The target is an E3 ubiquitin-protein ligase.

Target sequence: METKSCCPVCSAVIGKLTGNQPEGKMKVSYNNKMTLCGYKHTEVIVIDYVFKDGTQGPQHPNPGKPYKGTCRTAYLPRNTDGEKVLSLLKQAFNQRLTFTIGTSATTGQSDKVVWNDIHHKTRTYGGPSMHGYPDPGYLKRVTEDLAAKGIK

Starting binder: SLENMSKKELRMMLMMLRMQLMKYKDDDNPFEMFQDVKKMLKGGASKEILRQMIIAARHMLKQKQ

Backbone model:
Amino acid sequence: METKSCCPVCSAVIGKLTGNQPEGKMKVSYNNKMTLCGYKHTEVIVIDYVFKDGTQGPQHPNPGKPYKGTCRTAYLPRNTDGEKVLSLLKQAFNQRLTFTIGTSATTGQSDKVVWNDIHHKTRTYGGPSMHGYPDPGYLKRVTEDLAAKGIK
Amino acid sequence: SLENMSKKELRMMLMMLRMQLMKYKDDDNPFEMFQDVKKMLKGGASKEILRQMIIAARHMLKQKQ
């Protein structure tokens, strides 16, 4: 998919928003043995994001310097709302908006593939404070956040 | 199956998975699960939460194959 032109002065996207996510893979599977807190009798959509190590480009904080890849797993309920959010997250990934190069809040490592500003649930339990479930408003909030990025 | 295990058995299984996850502690996903296991074993998590953590931990370890 071709990126729309950006303003050369402010780097604002004049059409479809794109990011600086490095090359990676988004794998989707379904799990009927997992349970999301707050969703009874609902299968779980499992999203595995995989990024290999690589070299930072001009769009990254330290061009030419190596970066460390990552593997991240995220969860959605396998229902109508969850499948819709999945389709939007696929678009966000294809637009290179889901990850960036930065410093991991988890490990403190710099020059690493990290979450950008699209909120994922990385736990099936623990509620909002653990980035997990239950969180009854999450699917609506992430849909609105994606819409603000032009992903509908 | 995990449904038939006692809380003690689930906790022991989770401790074993935690030890395996330590091999990958420099990776964000396994590192977060490793910390979760430590926290949940200390906090007395329910059997259902323990089962879900075991399933998630197994998934994460499988991704390393």

Every structure here is computed rather than measured, and each verdict on binding is a prediction from a modelled interface score.

## Mutant 1

The binder's Glu32 forms a salt bridge with target Arg72 and hydrogen-bonds to Thr106. Its Met53 rests on target Tyr125, and its Lys25 grazes target Thr107. What does K25R+E32D+M53W do?

Result: The mutant is far inferior by the score, so the starting binder remains the working design. No reliable pose emerges to show which replacement is responsible.

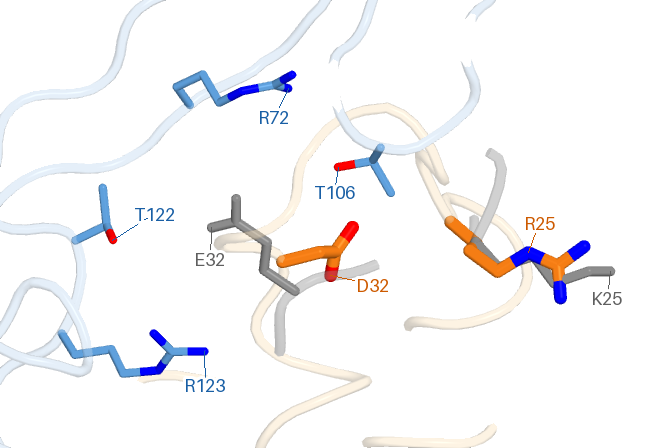
E32D and K25R near target Arg72 and Thr106, with old side chains gray, new ones orange and target residues blue. Here and below, any dashes link polar atoms that lie close in one sampled model; the description keeps to bonds found in a majority of the models.

## Mutant 2

Binder Asp36 pairs with target Arg123 and hydrogen-bonds to Tyr125, while binder Ile55 lies against target Lys33 and Met34. The binder's Met60 and Lys64 make only glancing contact. How does D36Q+I55S+M60W+K64Y fare?

Result: By the model, it is far less likely to bind, and its placement is uncertain. Neutral glutamine cannot form a salt bridge, which may contribute.

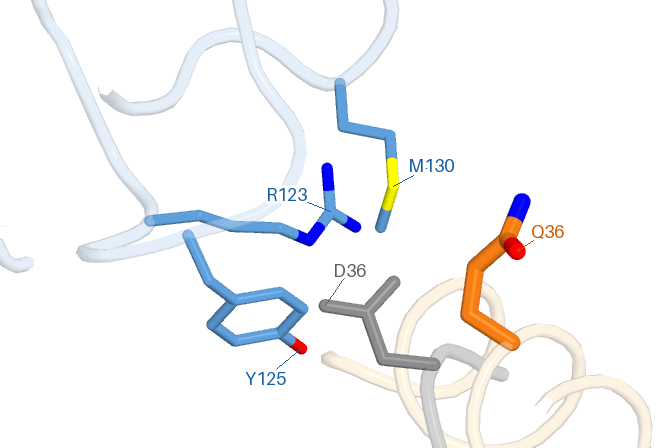
D36Q beside target Arg123, Tyr125 and Met130.

## Mutant 3

What about D28L+E32K+E48I+H59F? Binder Asp28 and Glu32 pair with target Lys112 and Arg72, respectively. Binder Glu48 brushes target Thr35, and binder His59 hydrogen-bonds to target Asp48.

Result: It is far inferior by the score, with no dependable pose. Removing two acids and adding a lysine probably suits this positively charged patch poorly.

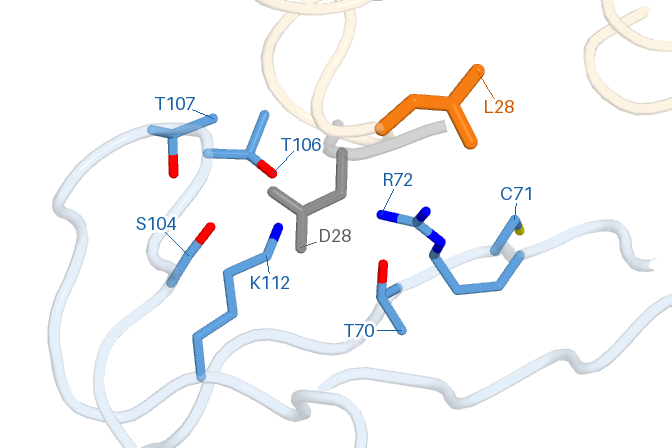
D28L, overlaid on the earlier pose, near target Arg72 and Lys112.

## Mutant 4

Binder Asn29 touches target Cys71 and Arg72 and hydrogen-bonds to Thr73. Binder Met33 skims target Tyr125, while binder Met40 leans on that ring and target Met130. What follows from N29Q+M33F+M40F?

Result: Far superior by the score, this becomes the working design. Binder Gln29 hydrogen-bonds to both the backbone and side chain of target Thr73. The binder's Phe40 keeps methionine's partners, its Phe33 has no steady contact, and its Lys39 now meets target Met130. Glutamine's reach or aromatic packing may help, but their effects cannot be separated.

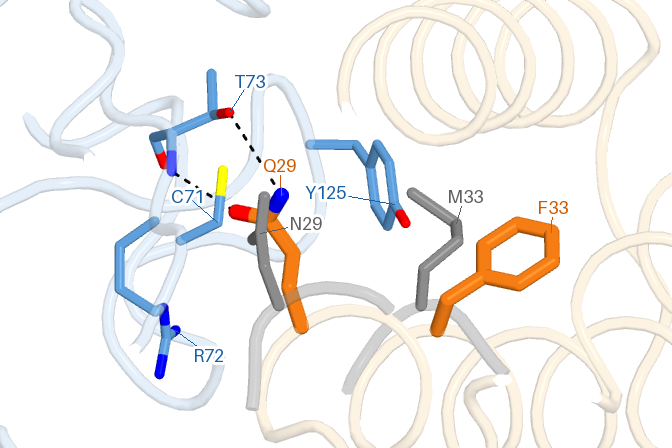
N29Q and M33F near target Arg72, Thr73 and Tyr125.

## Mutant 5

Binder Asp28 and Asp36 form salt bridges with target Lys112 and Arg123, while binder Gln29 and Lys39 contact target Thr73 and Met130. Does D28Y+Q29H+D36N+K39I help or hurt?

Result: The model finds it far less likely to bind and cannot place it reliably. Neutralizing both acids is a plausible cause.

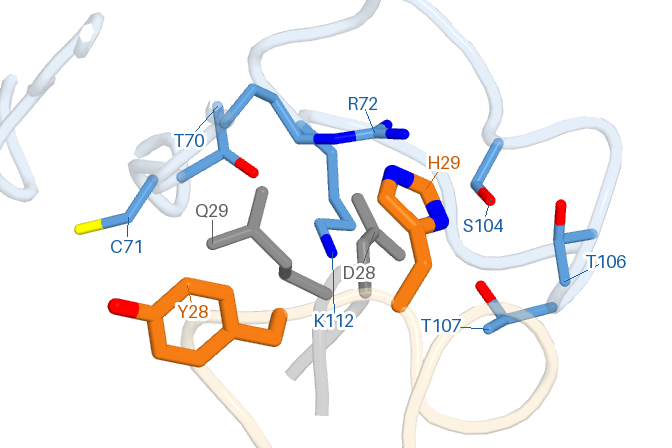
D28Y and Q29H near target Cys71, Arg72 and Lys112.

## Mutant 6

Binder Asp36 pairs with target Arg123, and binder Gln63 touches target Asp48. The binder's Gln52 hydrogen-bonds to the backbone of target Thr35, which its Glu48 grazes. Where does D36E+E48K+Q52N+Q63R land?

Result: By the score, it is far inferior. Binder Glu36 keeps the salt bridge, binder Arg63 adds one with target Asp48, and binder Asn52 adds a hydrogen bond to target Thr124. The binder's Lys39 and His59 lose packing against target Met130 and Met34, but the contacts do not readily explain so large a drop.

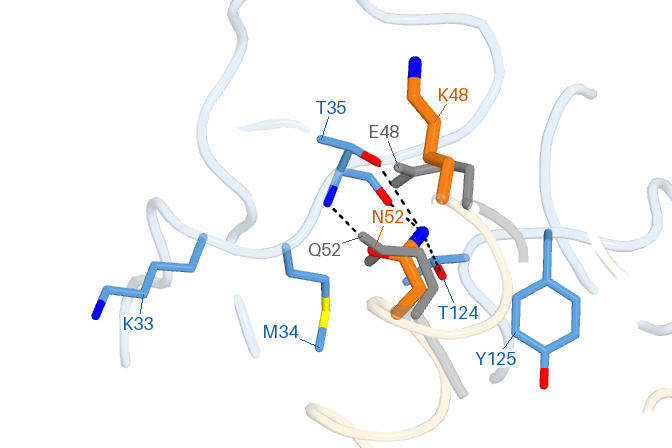
Q52N and E48K near target Met34, Thr35 and Thr124.

## Mutant 7

How about F31G+E48K+Q52M+Q63T? Binder Phe31 lies on target Thr106 and Thr107, binder Glu48 and Gln52 sit by target Thr35, and binder Gln63 meets target Asp48.

Result: It is inferior by the score. Binder Met52 reaches target Leu36, Cys37 and Thr124 but lacks the hydrogen bond to Thr35. The other new residues make little or no contact, so the losses may outweigh the added packing.

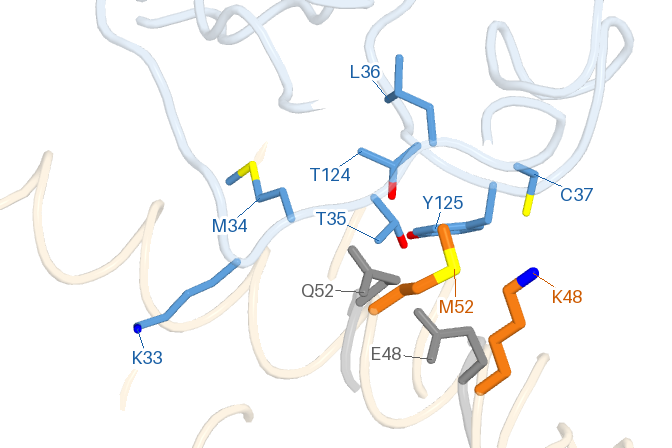
Q52M and E48K near target Thr35, Leu36, Cys37 and Thr124.

## Mutant 8

The binder's Gln52, Ile55 and His59 all touch target Met34, with the histidine also meeting target Val46 and Asp48. Binder Val37 has no steady partner. What does V37A+Q52A+I55G+H59Y do?

Result: The mutant is more likely to bind, by the model, and becomes the working design. Binder Tyr59 keeps histidine's contacts, including the hydrogen bond to target Asp48. Binder Ala52 nestles against target Thr124 with a backbone hydrogen bond, and binder Phe33 and Glu48 now reach target Tyr125 and Cys37. Smaller side chains may let the helix settle closer, though no replacement is tested alone.

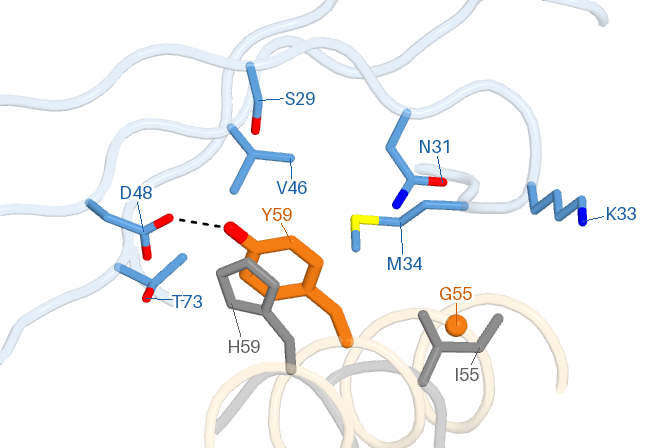
H59Y and I55G near target Met34, Val46 and Asp48.

## Mutant 9

Binder Gln29 hydrogen-bonds to the target backbone at Thr73 and Thr122, as binder Glu48 does at Gly38. Binder Asp36 and Tyr59 engage target Arg123 and Asp48. What comes of Q29S+D36N+E48K+Y59N?

Result: It is far inferior by the score, and its pose is unresolved. Shorter side chains at 29 and 59 may miss their partners, compounding the lost charge at 36.

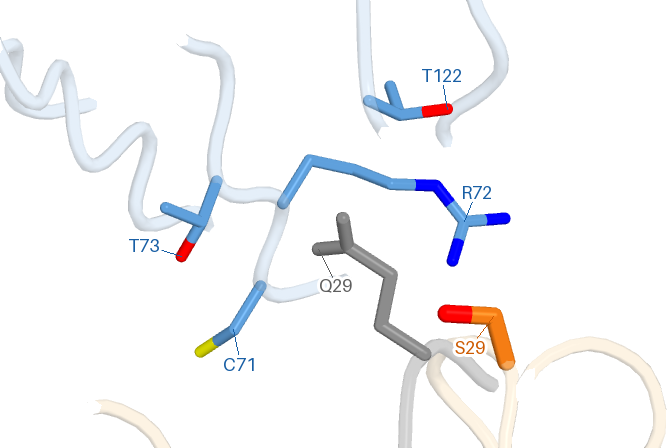
Q29S, overlaid on the earlier pose, near target Thr73 and Thr122.

## Mutant 10

Binder Ala52 sits against target Thr124, binder Ala56 lightly touches target Met34, Tyr75 and Thr124, and binder Lys39 skims target Met130. How does K39Q+A52V+A56L compare?

Result: The model rates it less likely to bind. Binder Val52 and Leu56 both reach target Tyr125, but binder Glu48 loses target Cys37 and Gly38, and binder Tyr59 loses packing against target Asp48. The extra bulk may prop the helix away.

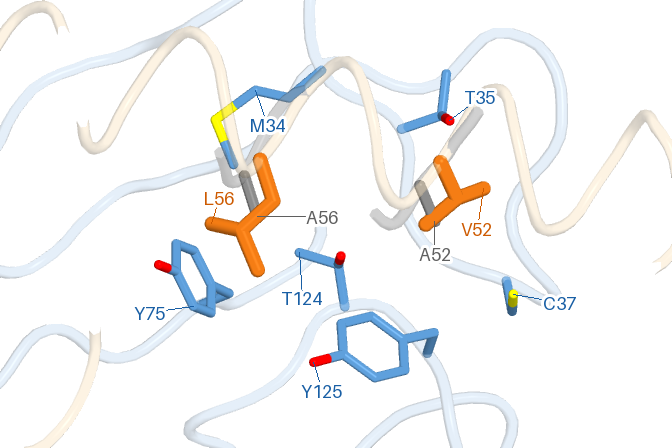
A52V and A56L near target Tyr75, Thr124 and Tyr125.

## Mutant 11

Binder Phe40 covers target Tyr125 and Met130, binder Glu48 meets target Cys37 and Gly38, and binder Ala56 just reaches target Thr124. What happens with F40D+E48S+A56D?

Result: By the score, this is far inferior. Binder Asp56 hydrogen-bonds to target Thr124, but binder Ala52 loses its hold there, and the binder's Asp40 and Ser48 make little or no contact. Lost packing and the cost of burying a charge are likely reasons.

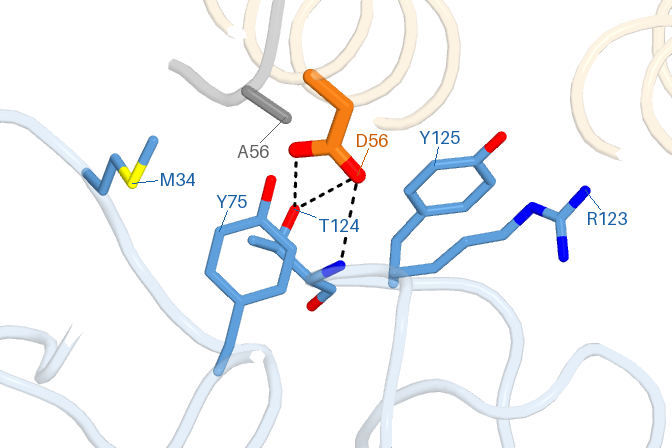
A56D beside target Thr124 and Tyr125.

## Mutant 12

What of F33I+F40I+E48Y+G55L? Both binder phenylalanines rest on target Tyr125, binder Glu48 hydrogen-bonds to target Gly38, and binder Gly55 grazes target Met34.

Result: It is inferior by the score. Binder Tyr48 lies against target Thr35 and Cys37, and binder Leu55 against target Met34. However, neither isoleucine keeps the packing on target Tyr125, and binder Ala52 leaves target Thr124. Branched side chains may lack the rings' reach.

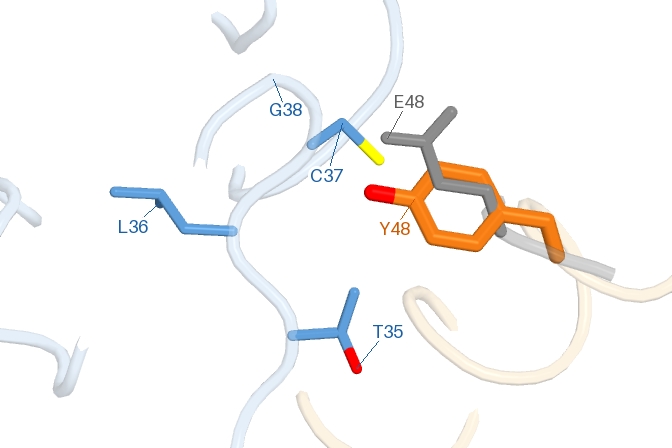
E48Y near target Thr35, Cys37 and Gly38.

## Mutant 13

Binder Asp28 forms salt bridges with target Arg72 and Lys112, whereas binder Ile49 and Ala56 only brush the target. What is the effect of D28N+I49A+A56S?

Result: It is about level by the score, and the working design stays. Binder Asn28 still touches target Arg72 and hydrogen-bonds to Thr70, while binder Ser56 bonds to target Thr124. Either these salt bridges matter little, or the new bonds may offset their loss.

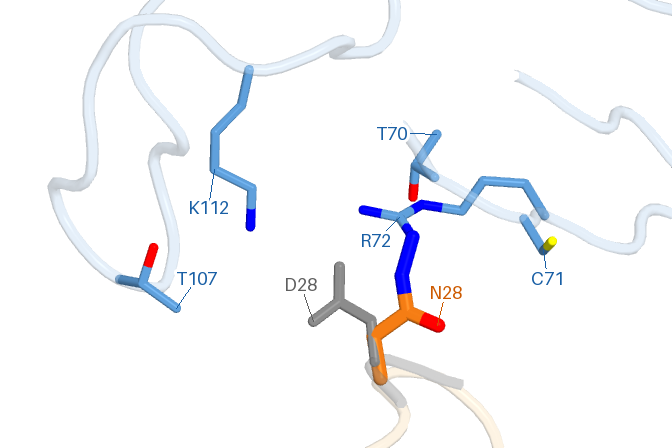
D28N near target Thr70, Arg72 and Lys112.

## Mutant 14

Binder Asp36 engages target Arg123, Tyr125 and Met130, and binder Ala52 holds target Thr124. The binder's Glu32 and Lys39 make only faint contact. How does E32D+D36Y+K39P+A52V fare?

Result: Binding is far less likely by the model, which finds no convincing pose. Tyrosine removes a salt bridge, and proline may disrupt the helix.

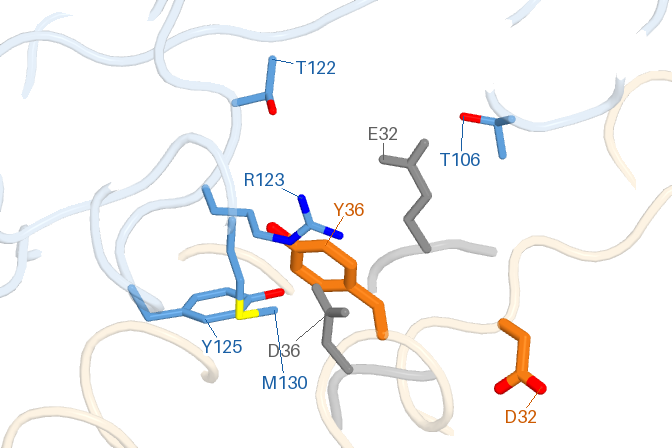
D36Y and E32D, overlaid on the earlier pose, near target Arg123 and Tyr125.

## Mutant 15

And Q29H+E32Q+D36Y+A52T? The binder's Gln29, Asp36 and Ala52 together grip the target loop from Thr122 to Tyr125, while its Glu32 skims target Thr106 and Arg123.

Result: The mutant is far inferior by the score and cannot be placed with confidence. Disturbing several contacts with one loop may be the cause.

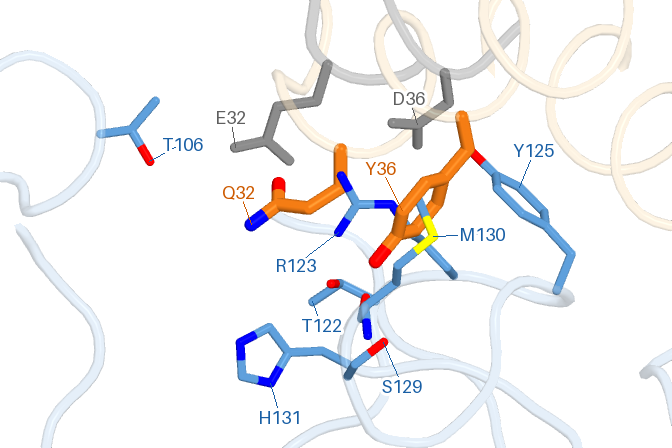
D36Y and E32Q, overlaid on the earlier pose, near target Arg123, Tyr125 and Met130.

## Mutant 16

Binder Asp28 pairs with target Arg72 and Lys112, binder Gln29 hydrogen-bonds to the target backbone, and binder Tyr59 bonds to target Asp48. What does D28Y+Q29F+Y59I bring?

Result: By the model, it is far less likely to bind, with no trustworthy pose. Phenylalanine and isoleucine side chains cannot supply those hydrogen bonds, which probably contributes.

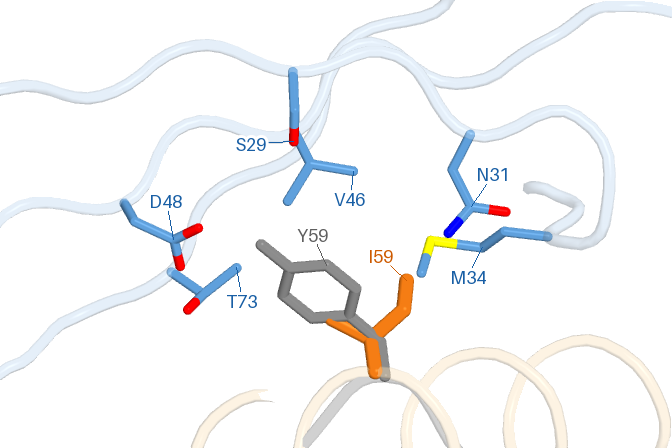
Y59I, overlaid on the earlier pose, near target Met34, Val46 and Asp48.

## Mutant 17

Binder Asp36 and Phe40 share target Tyr125 and Met130, while binder Glu32 and Gly55 scarcely reach the target. Where does E32D+D36E+F40S+G55E land?

Result: It is far inferior by the score, and no clear pose forms. Losing the ring at 40 and lengthening the acid at 36 may both spoil the fit.

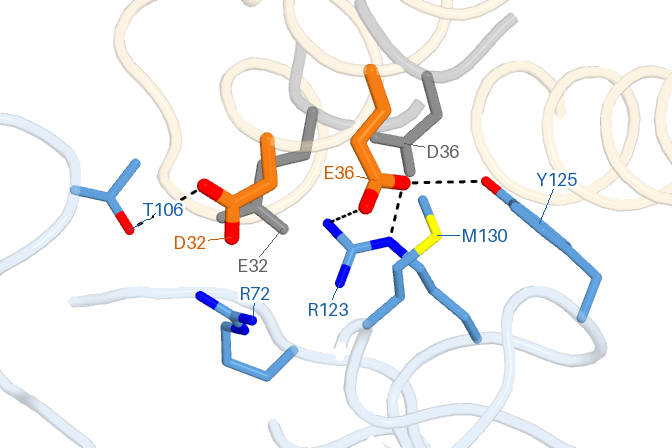
D36E and E32D near target Arg72, Arg123 and Tyr125.

## The final design

The best design is mutant 8, which carries N29Q+M33F+V37A+M40F+Q52A+I55G+H59Y and is far superior to the start by the score.

Final binder: SLENMSKKELRMMLMMLRMQLMKYKDDDQPFEFFQDAKKFLKGGASKEILRAMIGAARYMLKQKQ

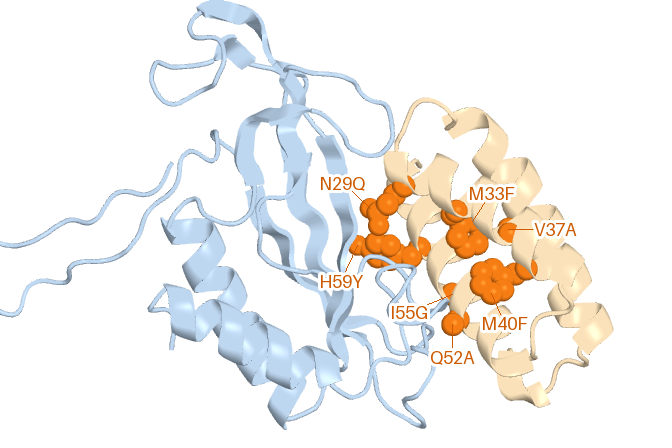
The final complex, with the target pale blue, the binder pale orange and side chains that differ from the start as orange spheres.

What does this target want from a binder? Because replacements always come in groups, each preference is an inference.

On the binder's second helix, the predictions favor aspartate at 36, facing target Arg123 and Tyr125. Every mutant that replaces it, even with glutamate, is far inferior by the score. They also favor glutamine at 29 to reach the target backbone, and hydrophobic packing around target Tyr125 from binder Phe33, Phe40 and Met53. Position 28 appears to accept aspartate or asparagine.

On the third helix, they favor glutamate at 48 by target Cys37 and Gly38, small residues at 52, 55 and 56, and tyrosine at 59, which both packs and hydrogen-bonds to target Asp48. They weigh against bulky hydrophobic residues at 28, isoleucine or small polar residues at 40, lysine at 48, and bulk or charge at 56, where new contacts can come at the expense of existing ones.